The target was a NifU-like domain-containing protein from Actinomycetes.

Target sequence: MTRNVSTVGDRIEELLGGLLPGESRQTAEELVRLLMELYGEGLARVVAVLREHDPALVERIAGDDVVAGLLLLHDLHPLDVDTRIRQGLDRARPHLGAHADRVEYSGVDAEGVVRLRLDGSRAGCPSATRAVREAIEKAVLDAAPETTGVEITGATTDLLQIGMGPPPGWRSGAGSTRWSEAS

Starting binder sequence: SNRRMAALNILLGFYAYFKLQDAKRRGSSPESQAEIKRSRGNLVRHKTQAQEYARRAEEEDRQ

Here is the predicted structure of the unmutated complex.
């Protein structure tokens, strides 16, 4: 008998997909909603107790992959997205070489895109390679998997952008806090 | 309903997140990298949908 958490989602989708649209599927979806709400509330109360007692304990349990996933999906993770991105970049810094101190995090925009600037104007700083950009992107997406993507500016050549212009609708705003996921 | 769809997308997002972490643990093979990309896409989609359905449910409560 295999108890594999990674297969549970496939089983849930199979069970729901095997029901014809209509009353039976709606009942199963309502059961899922009620169970998610129950365990989400239970988790929120556990986190609240831990946070009152010792906030470091919440960060410790967030070190477990399964617990971290549950916390993220219920908006209970102890670290906000900005903090997690900054920590992810700090962990990646040894792999960035000359760019280590030149990465500037600007925020997450309204579409969920992480905005970064790579300062390539300082003397002795080479242009960012694809590998450096990929390392930054990986670090950010690993730290903030709920974000939609990563945009890194300021490290391009100024020579030519054939068929490509600057992204339309550039925003300078900070990402807003999302409170609407509470029931 | 909007609340049911929000909860379903939270659940499926958790599943996608867990598959993402599982694929990262398996290393850098082409299969693992393809699963990472797919699972991250699924996670983003489900979280975005859950937030949208939750916002709609809050609007219904206020009206």
């Amino acid at each position: 008998m295999t108890r594999n958490v990674s297969t549970v989602g496939d089983r849930i989708e199979e069970l729901l997909g095997g029901l014809l649209p209509g009353e039976s599927r709606q009942t199963a979806e309502e059961l899922v909603r009620l169970l998610m709400e129950l365990y989400g509330e239970g988790l929120a109360r556990v986190v609240a107790v831990l946070r009152e007692h010792d906030p470091a304990l919440v960060e410790r349990i967030a070190g477990d992959d399964v617990v971290a996933g549950l916390l993220l999906l219920h908006d209970l993770h102890p670290l906000d997205v900005d903090t997690r991105i900054r920590q992810g970049l700090d962990r990646a810094r040894p792999h960035l070489g000359a760019h280590a101190d030149r990465v500037e995090y600007s925020g997450v925009d309204a579409e969920g895109v992480v905005r970064l600037r790579l300062d390539g104007s300082r003397a002795g700083c080479p242009s960012a390679t694809r590998a450096v950009r990929e390392a930054i992107e990986k670090a950010v997406l690993d730290a903030a998997p709920e974000t939609t993507g990563v945009e890194i500016t300021g490290a391009t050549t100024d020579l030519l952008q054939i068929g490509m212009g600057p992204p339309p609708g550039w925003r300078s705003g900070a990402g807003s806090t999302r409170w609407s996921e509470a029931s | 309903s909007n609340r049911r769809m929000a909860a379903l997308n939270i659940l499926l997002g958790f599943y996608a997140y867990f598959k993402l972490q599982d694929a990262k643990r398996r290393g850098s093979s082409p299969e693992s990298q393809a699963e990472i990309k797919r699972s991250r896409g699924n996670l983003v989609r489900h979280k975005t949908q859950a937030q949208e359905y939750a916002r709609r449910a809050e609007e219904e409560d206020r009206q």

Nothing was measured: all structures and effects on binding were predicted by a model.

## Step 1: Y15R, K47N and E58S

The replacements Y15R, K47N and E58S together gave a large predicted loss, so the starting sequence remained the working design. In the binder's first helix, Y15 had rested against target G9. In its second, K47 had formed a salt bridge with target D75 and lain against E146, while E58 had no lasting contact. The variant could not be placed reliably on the target, and no single replacement could be blamed.

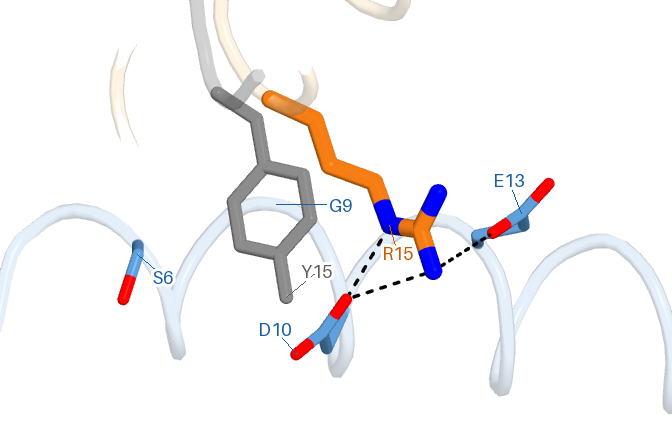
Binder Y15R, with the old side chain in gray, the new one in orange and target S6, G9, D10 and E13 in blue. Each close-up shows one of several predicted models, with close polar atoms joined by dashes; the description keeps to bonds found in a majority of the models.

## Step 2: Y15H, R40N and E58Y

Combining Y15H, R40N and E58Y left computed binding about the same, and the set was not kept. H15 still touched target G9 and added hydrogen bonds to D10 and E13. In the second helix, N40 traded the arginine's packing on target L141 and salt bridge with D142 for hydrogen bonds to the backbone of P145 and T147. Y58 found no steady partner. The changes may have offset one another, or each may have mattered little.

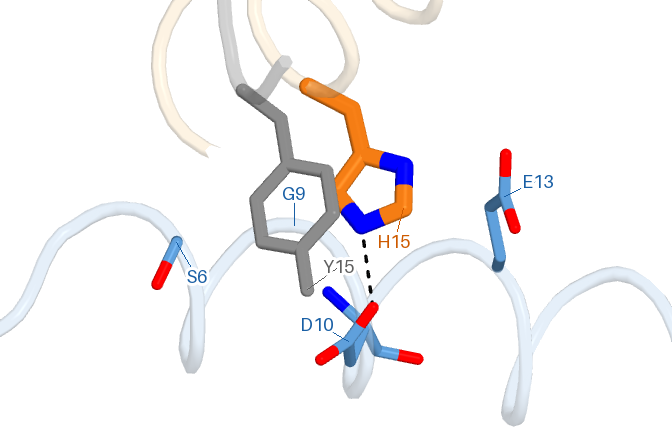
Binder Y15H beside target S6, G9, D10 and E13.

## Step 3: K47L

K47L alone was disfavored by the calculation and was dropped. No dependable bound structure emerged. Leucine offers a hydrocarbon surface, as the stem of lysine does, but has no charge to pair with target D75, so loss of that salt bridge was a likely cause.

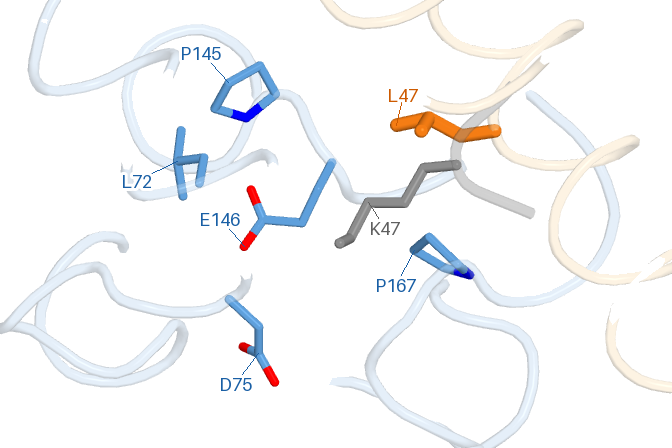
Binder K47L with target L72, D75, P145 and E146.

## Step 4: E58D

With E58D, predicted affinity was essentially unchanged, and the working design kept its glutamate. The replacement shortened an acidic side chain near the end of the second helix. Neither version held a contact with the target, consistent with a position outside the interface.

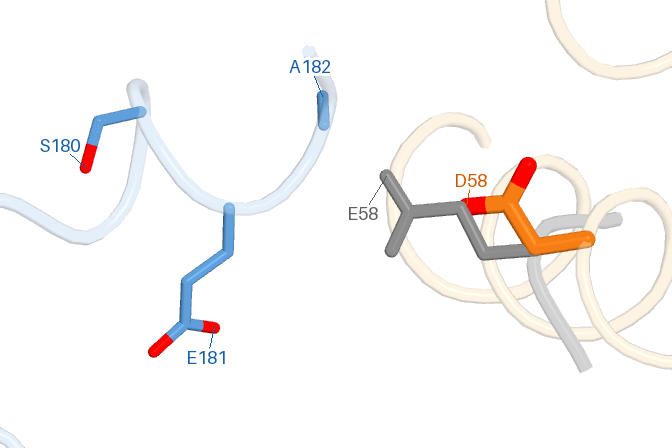
Binder E58D with target S180, E181 and A182.

## Step 5: Y17Q

Y17Q made predicted affinity fall sharply and was not carried forward. The tyrosine, in the first helix, had lain against target A68, G69, L72 and P145, a largely nonpolar patch. Glutamine is smaller, more flexible and more polar, and probably covered this surface poorly, although the variant's placement was too uncertain to show it.

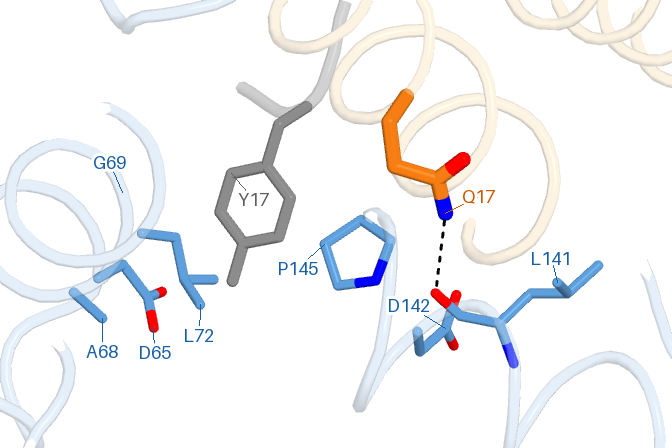
Binder Y17Q among target residues including D65, A68, G69, L72 and P145.

## Step 6: Y17W

Y17W was inferior to the working design by the score, though less severely than Y17Q, and tyrosine stayed. Again the new contacts could not be trusted. An aromatic ring was apparently not enough: the bulkier tryptophan may have fitted badly against the target helix at A68 and G69.

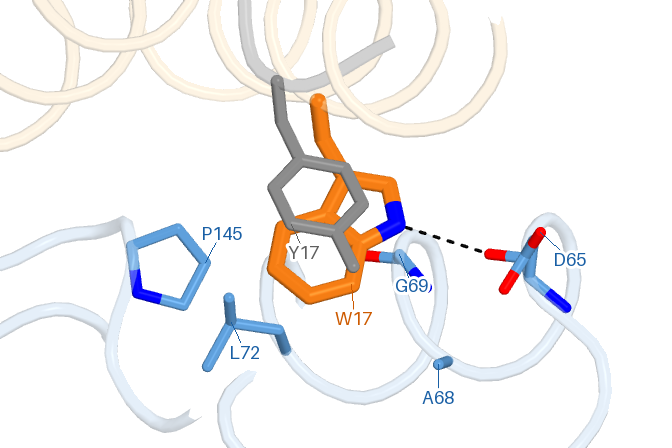
Binder Y17W with target D65, A68, G69, L72 and P145.

## Step 7: R3Y, R25Y and R40K

Computed binding went down with R3Y, R25Y and R40K, and none was retained. Binder R3 had only grazed target R33, but R25 had formed a salt bridge with target D65, and R40 another with D142. Tyrosine at 25 removed a positive charge, whereas lysine at 40 preserved one. The lost pairing with D65 was a plausible cause, but the replacements were not separated and yielded no reliable complex.

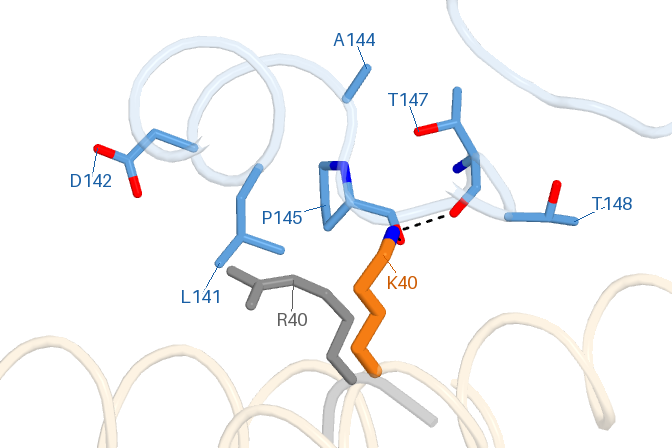
Binder R40K near target L141, D142, P145 and T147.

## Step 8: L11G, F18E and K47R

The set L11G, F18E and K47R produced a predicted loss and was discarded. Along the first helix, L11 had packed against target I12 and M36, and F18 against V5, S6 and V66. Glycine removes the side chain and tends to loosen a helix, while glutamate brings charge to a mostly nonpolar patch. Arginine at 47 kept the charge but changed its shape. With the bound arrangement uncertain, any of these could have contributed.

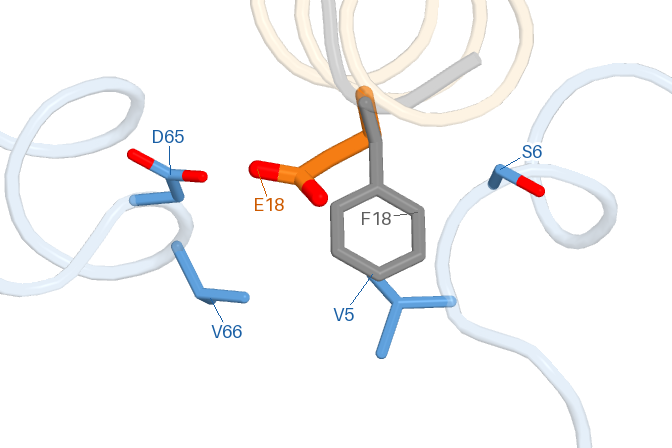
Binder F18E with target V5, S6, D65 and V66.

## Step 9: Y15K

Y15K made predicted affinity rise sharply, and this variant became the working design. Where tyrosine had simply leaned on target G9, lysine lay along D10 and formed salt bridges with both D10 and E13. These acids sit about a turn apart on a target helix, and a flexible, positive side chain able to reach both probably explained the gain. The histidine of step 2 had reached them too, but histidine is usually uncharged. The arginine of step 1 was charged, but came with other changes, including removal of K47.

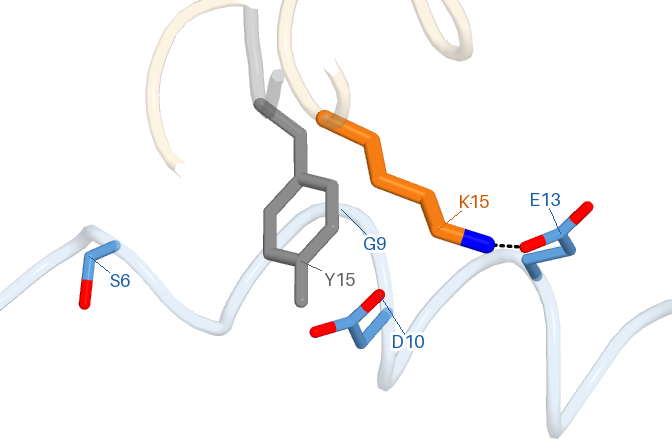
Binder Y15K beside target S6, G9, D10 and E13.

## Step 10: L12F, R45Y and Q51R

L12F, R45Y and Q51R were jointly favored by the calculation, and all joined K15 in the working design. In the first helix, F12 settled against target E13, which leucine had only brushed. In the second, R51 turned a marginal contact with target D75 into a salt bridge, while position 45 made no persistent contact before or after. Binder K47 also gained a hydrogen bond to the backbone of target L72. Both the fuller packing and the added charge pair could have helped, but neither was tested alone.

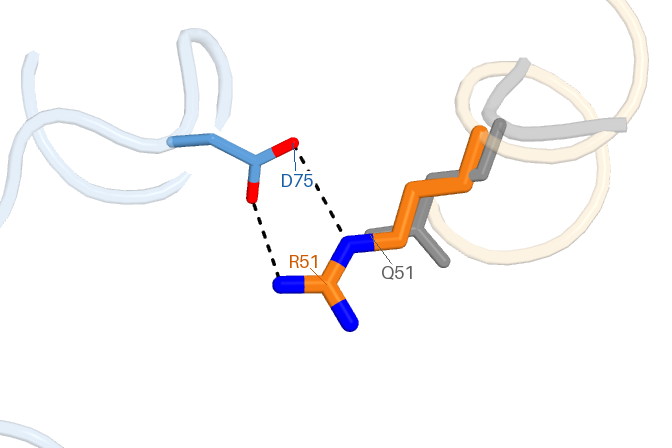
Binder Q51R and target D75.

## Step 11: F14E, K24L and V44I

F14E, K24L and V44I together came out about level by the score and were not adopted. In the first helix, F14 had touched target M36, G69, L70, L73 and H74; glutamate kept L70 and L73 and hydrogen-bonded to H74. L24 lost the lysine's salt bridge with target D142. In the second helix, I44 added target T147 to the valine's contacts with E146 and T148. The new interactions may have made up for the lost ones.

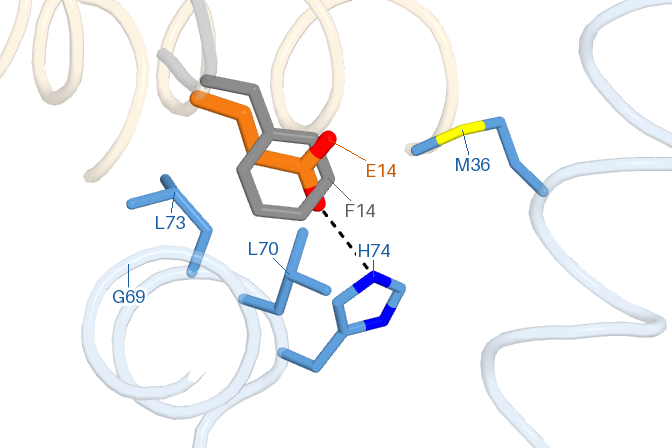
Binder F14E among target M36, G69, L70, L73 and H74.

## Step 12: R4L

R4L brought no appreciable predicted gain or loss, so arginine stayed. Near the start of the first helix, leucine kept the contact with target E29 and also reached R33. A positive charge therefore seemed unnecessary at this position.

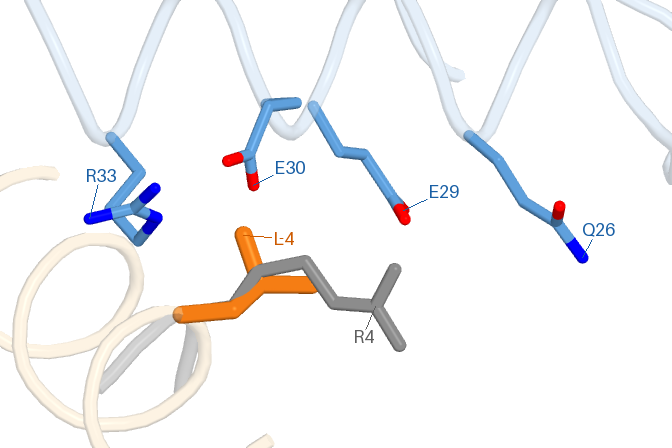
Binder R4L with target Q26, E29, E30 and R33.

## Step 13: L11Y

L11Y was strongly disfavored by the calculation and was set aside. Tyrosine kept the leucine's contact with target I12, reached M36 and hydrogen-bonded to the backbone of G9, so its own contacts did not explain the result. Elsewhere, binder R4, K15 and R40 lost packing against target E29, D10 and P145, respectively. The larger, more polar ring may have disturbed the fit around a site better suited to leucine.

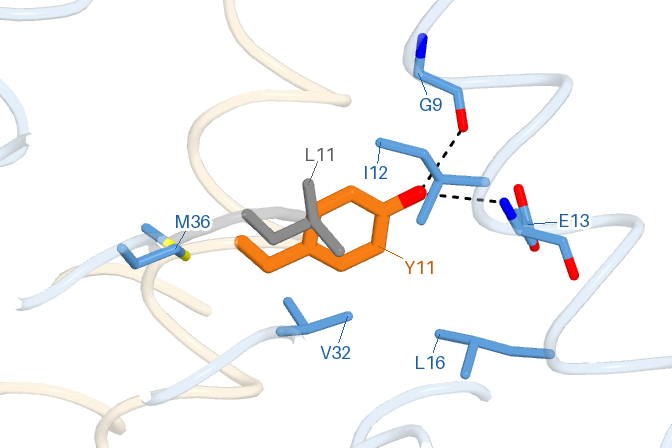
Binder L11Y among target G9, I12, L16, V32 and M36.

## Step 14: K15R, Y17L and Q21R

With K15R, Y17L and Q21R, computed binding went down steeply, and the working design stood. R15 kept the salt bridge with target E13 but lost the one with D10. L17 still touched target G69 but lacked the tyrosine's hydrogen bond to the backbone of D65. Further along the first helix, R21 lay against target V66, where glutamine had skimmed D65. The binder also shifted on the target. The result agreed with the earlier losses at position 17, though it could not be assigned to that replacement alone.

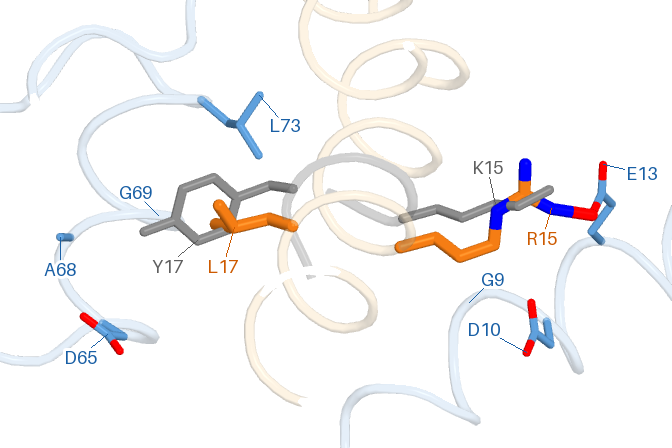
Binder K15R and Y17L with target G9, D10, E13, D65, A68, G69 and L73.

## Step 15: R40A

R40A left predicted affinity much as it was and was not kept. Arginine had packed against target L141 and P145 and hydrogen-bonded to the backbone of T147. Alanine gave these up and touched target W179, while binder Y17 gained a hydrogen bond to the backbone of target G69. As in step 2, the long side chain appeared dispensable despite its contacts.

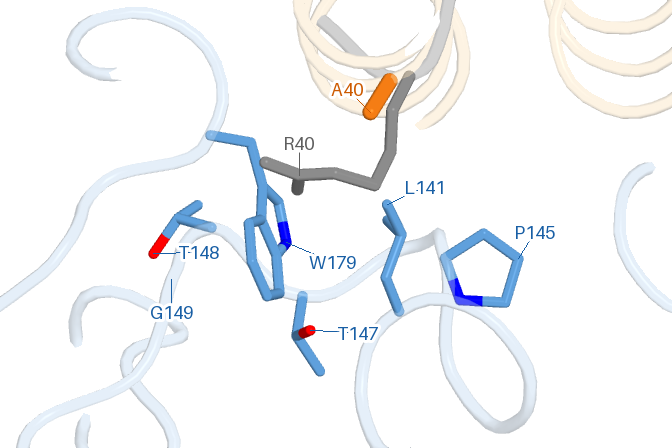
Binder R40A with target L141, P145, T147 and W179.

## The final design and what the predictions favored

The best design came from step 10. It carried L12F, Y15K, R45Y and Q51R and was far superior to the start by the score.

Final binder sequence: SNRRMAALNILFGFKAYFKLQDAKRRGSSPESQAEIKRSRGNLVYHKTQAREYARRAEEEDRQ

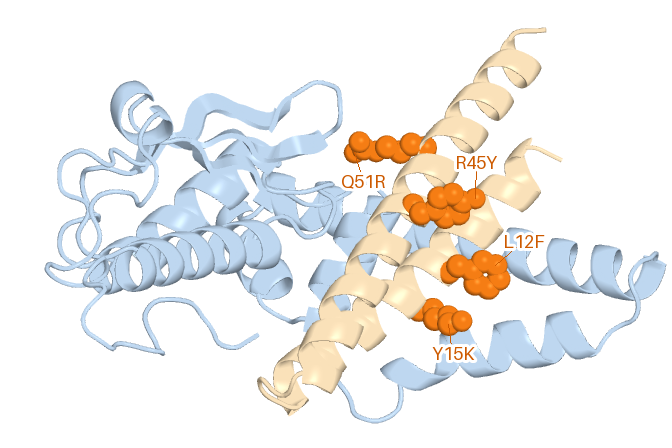
The whole final complex, with the target in pale blue, the binder in pale orange and the side chains that differ from the start as orange spheres.

The predictions favored a binder that combined closely fitted nonpolar packing with positive charges facing the target's acids. The clearest cases were lysine at binder position 15, paired with target D10 and E13, and lysine at 47, paired with D75. Binder R51 at target D75, R25 at D65 and F12 against E13 had support only from grouped replacements.

For packing, the calculations preferred the moderate, nonpolar leucine at binder position 11, against target I12, and tyrosine at 17, which could both lie on target G69 and hydrogen-bond to the backbone of D65. Binder F14 and F18 covered further nonpolar surface, although neither was changed alone and F14E was tolerated in combination. Positions 4, 40 and 58 accepted single replacements with little effect.

The changes to avoid, by these predictions, were exchanging Y17 for a smaller or bulkier side chain, enlarging L11 to tyrosine, and removing the positive charge at 47.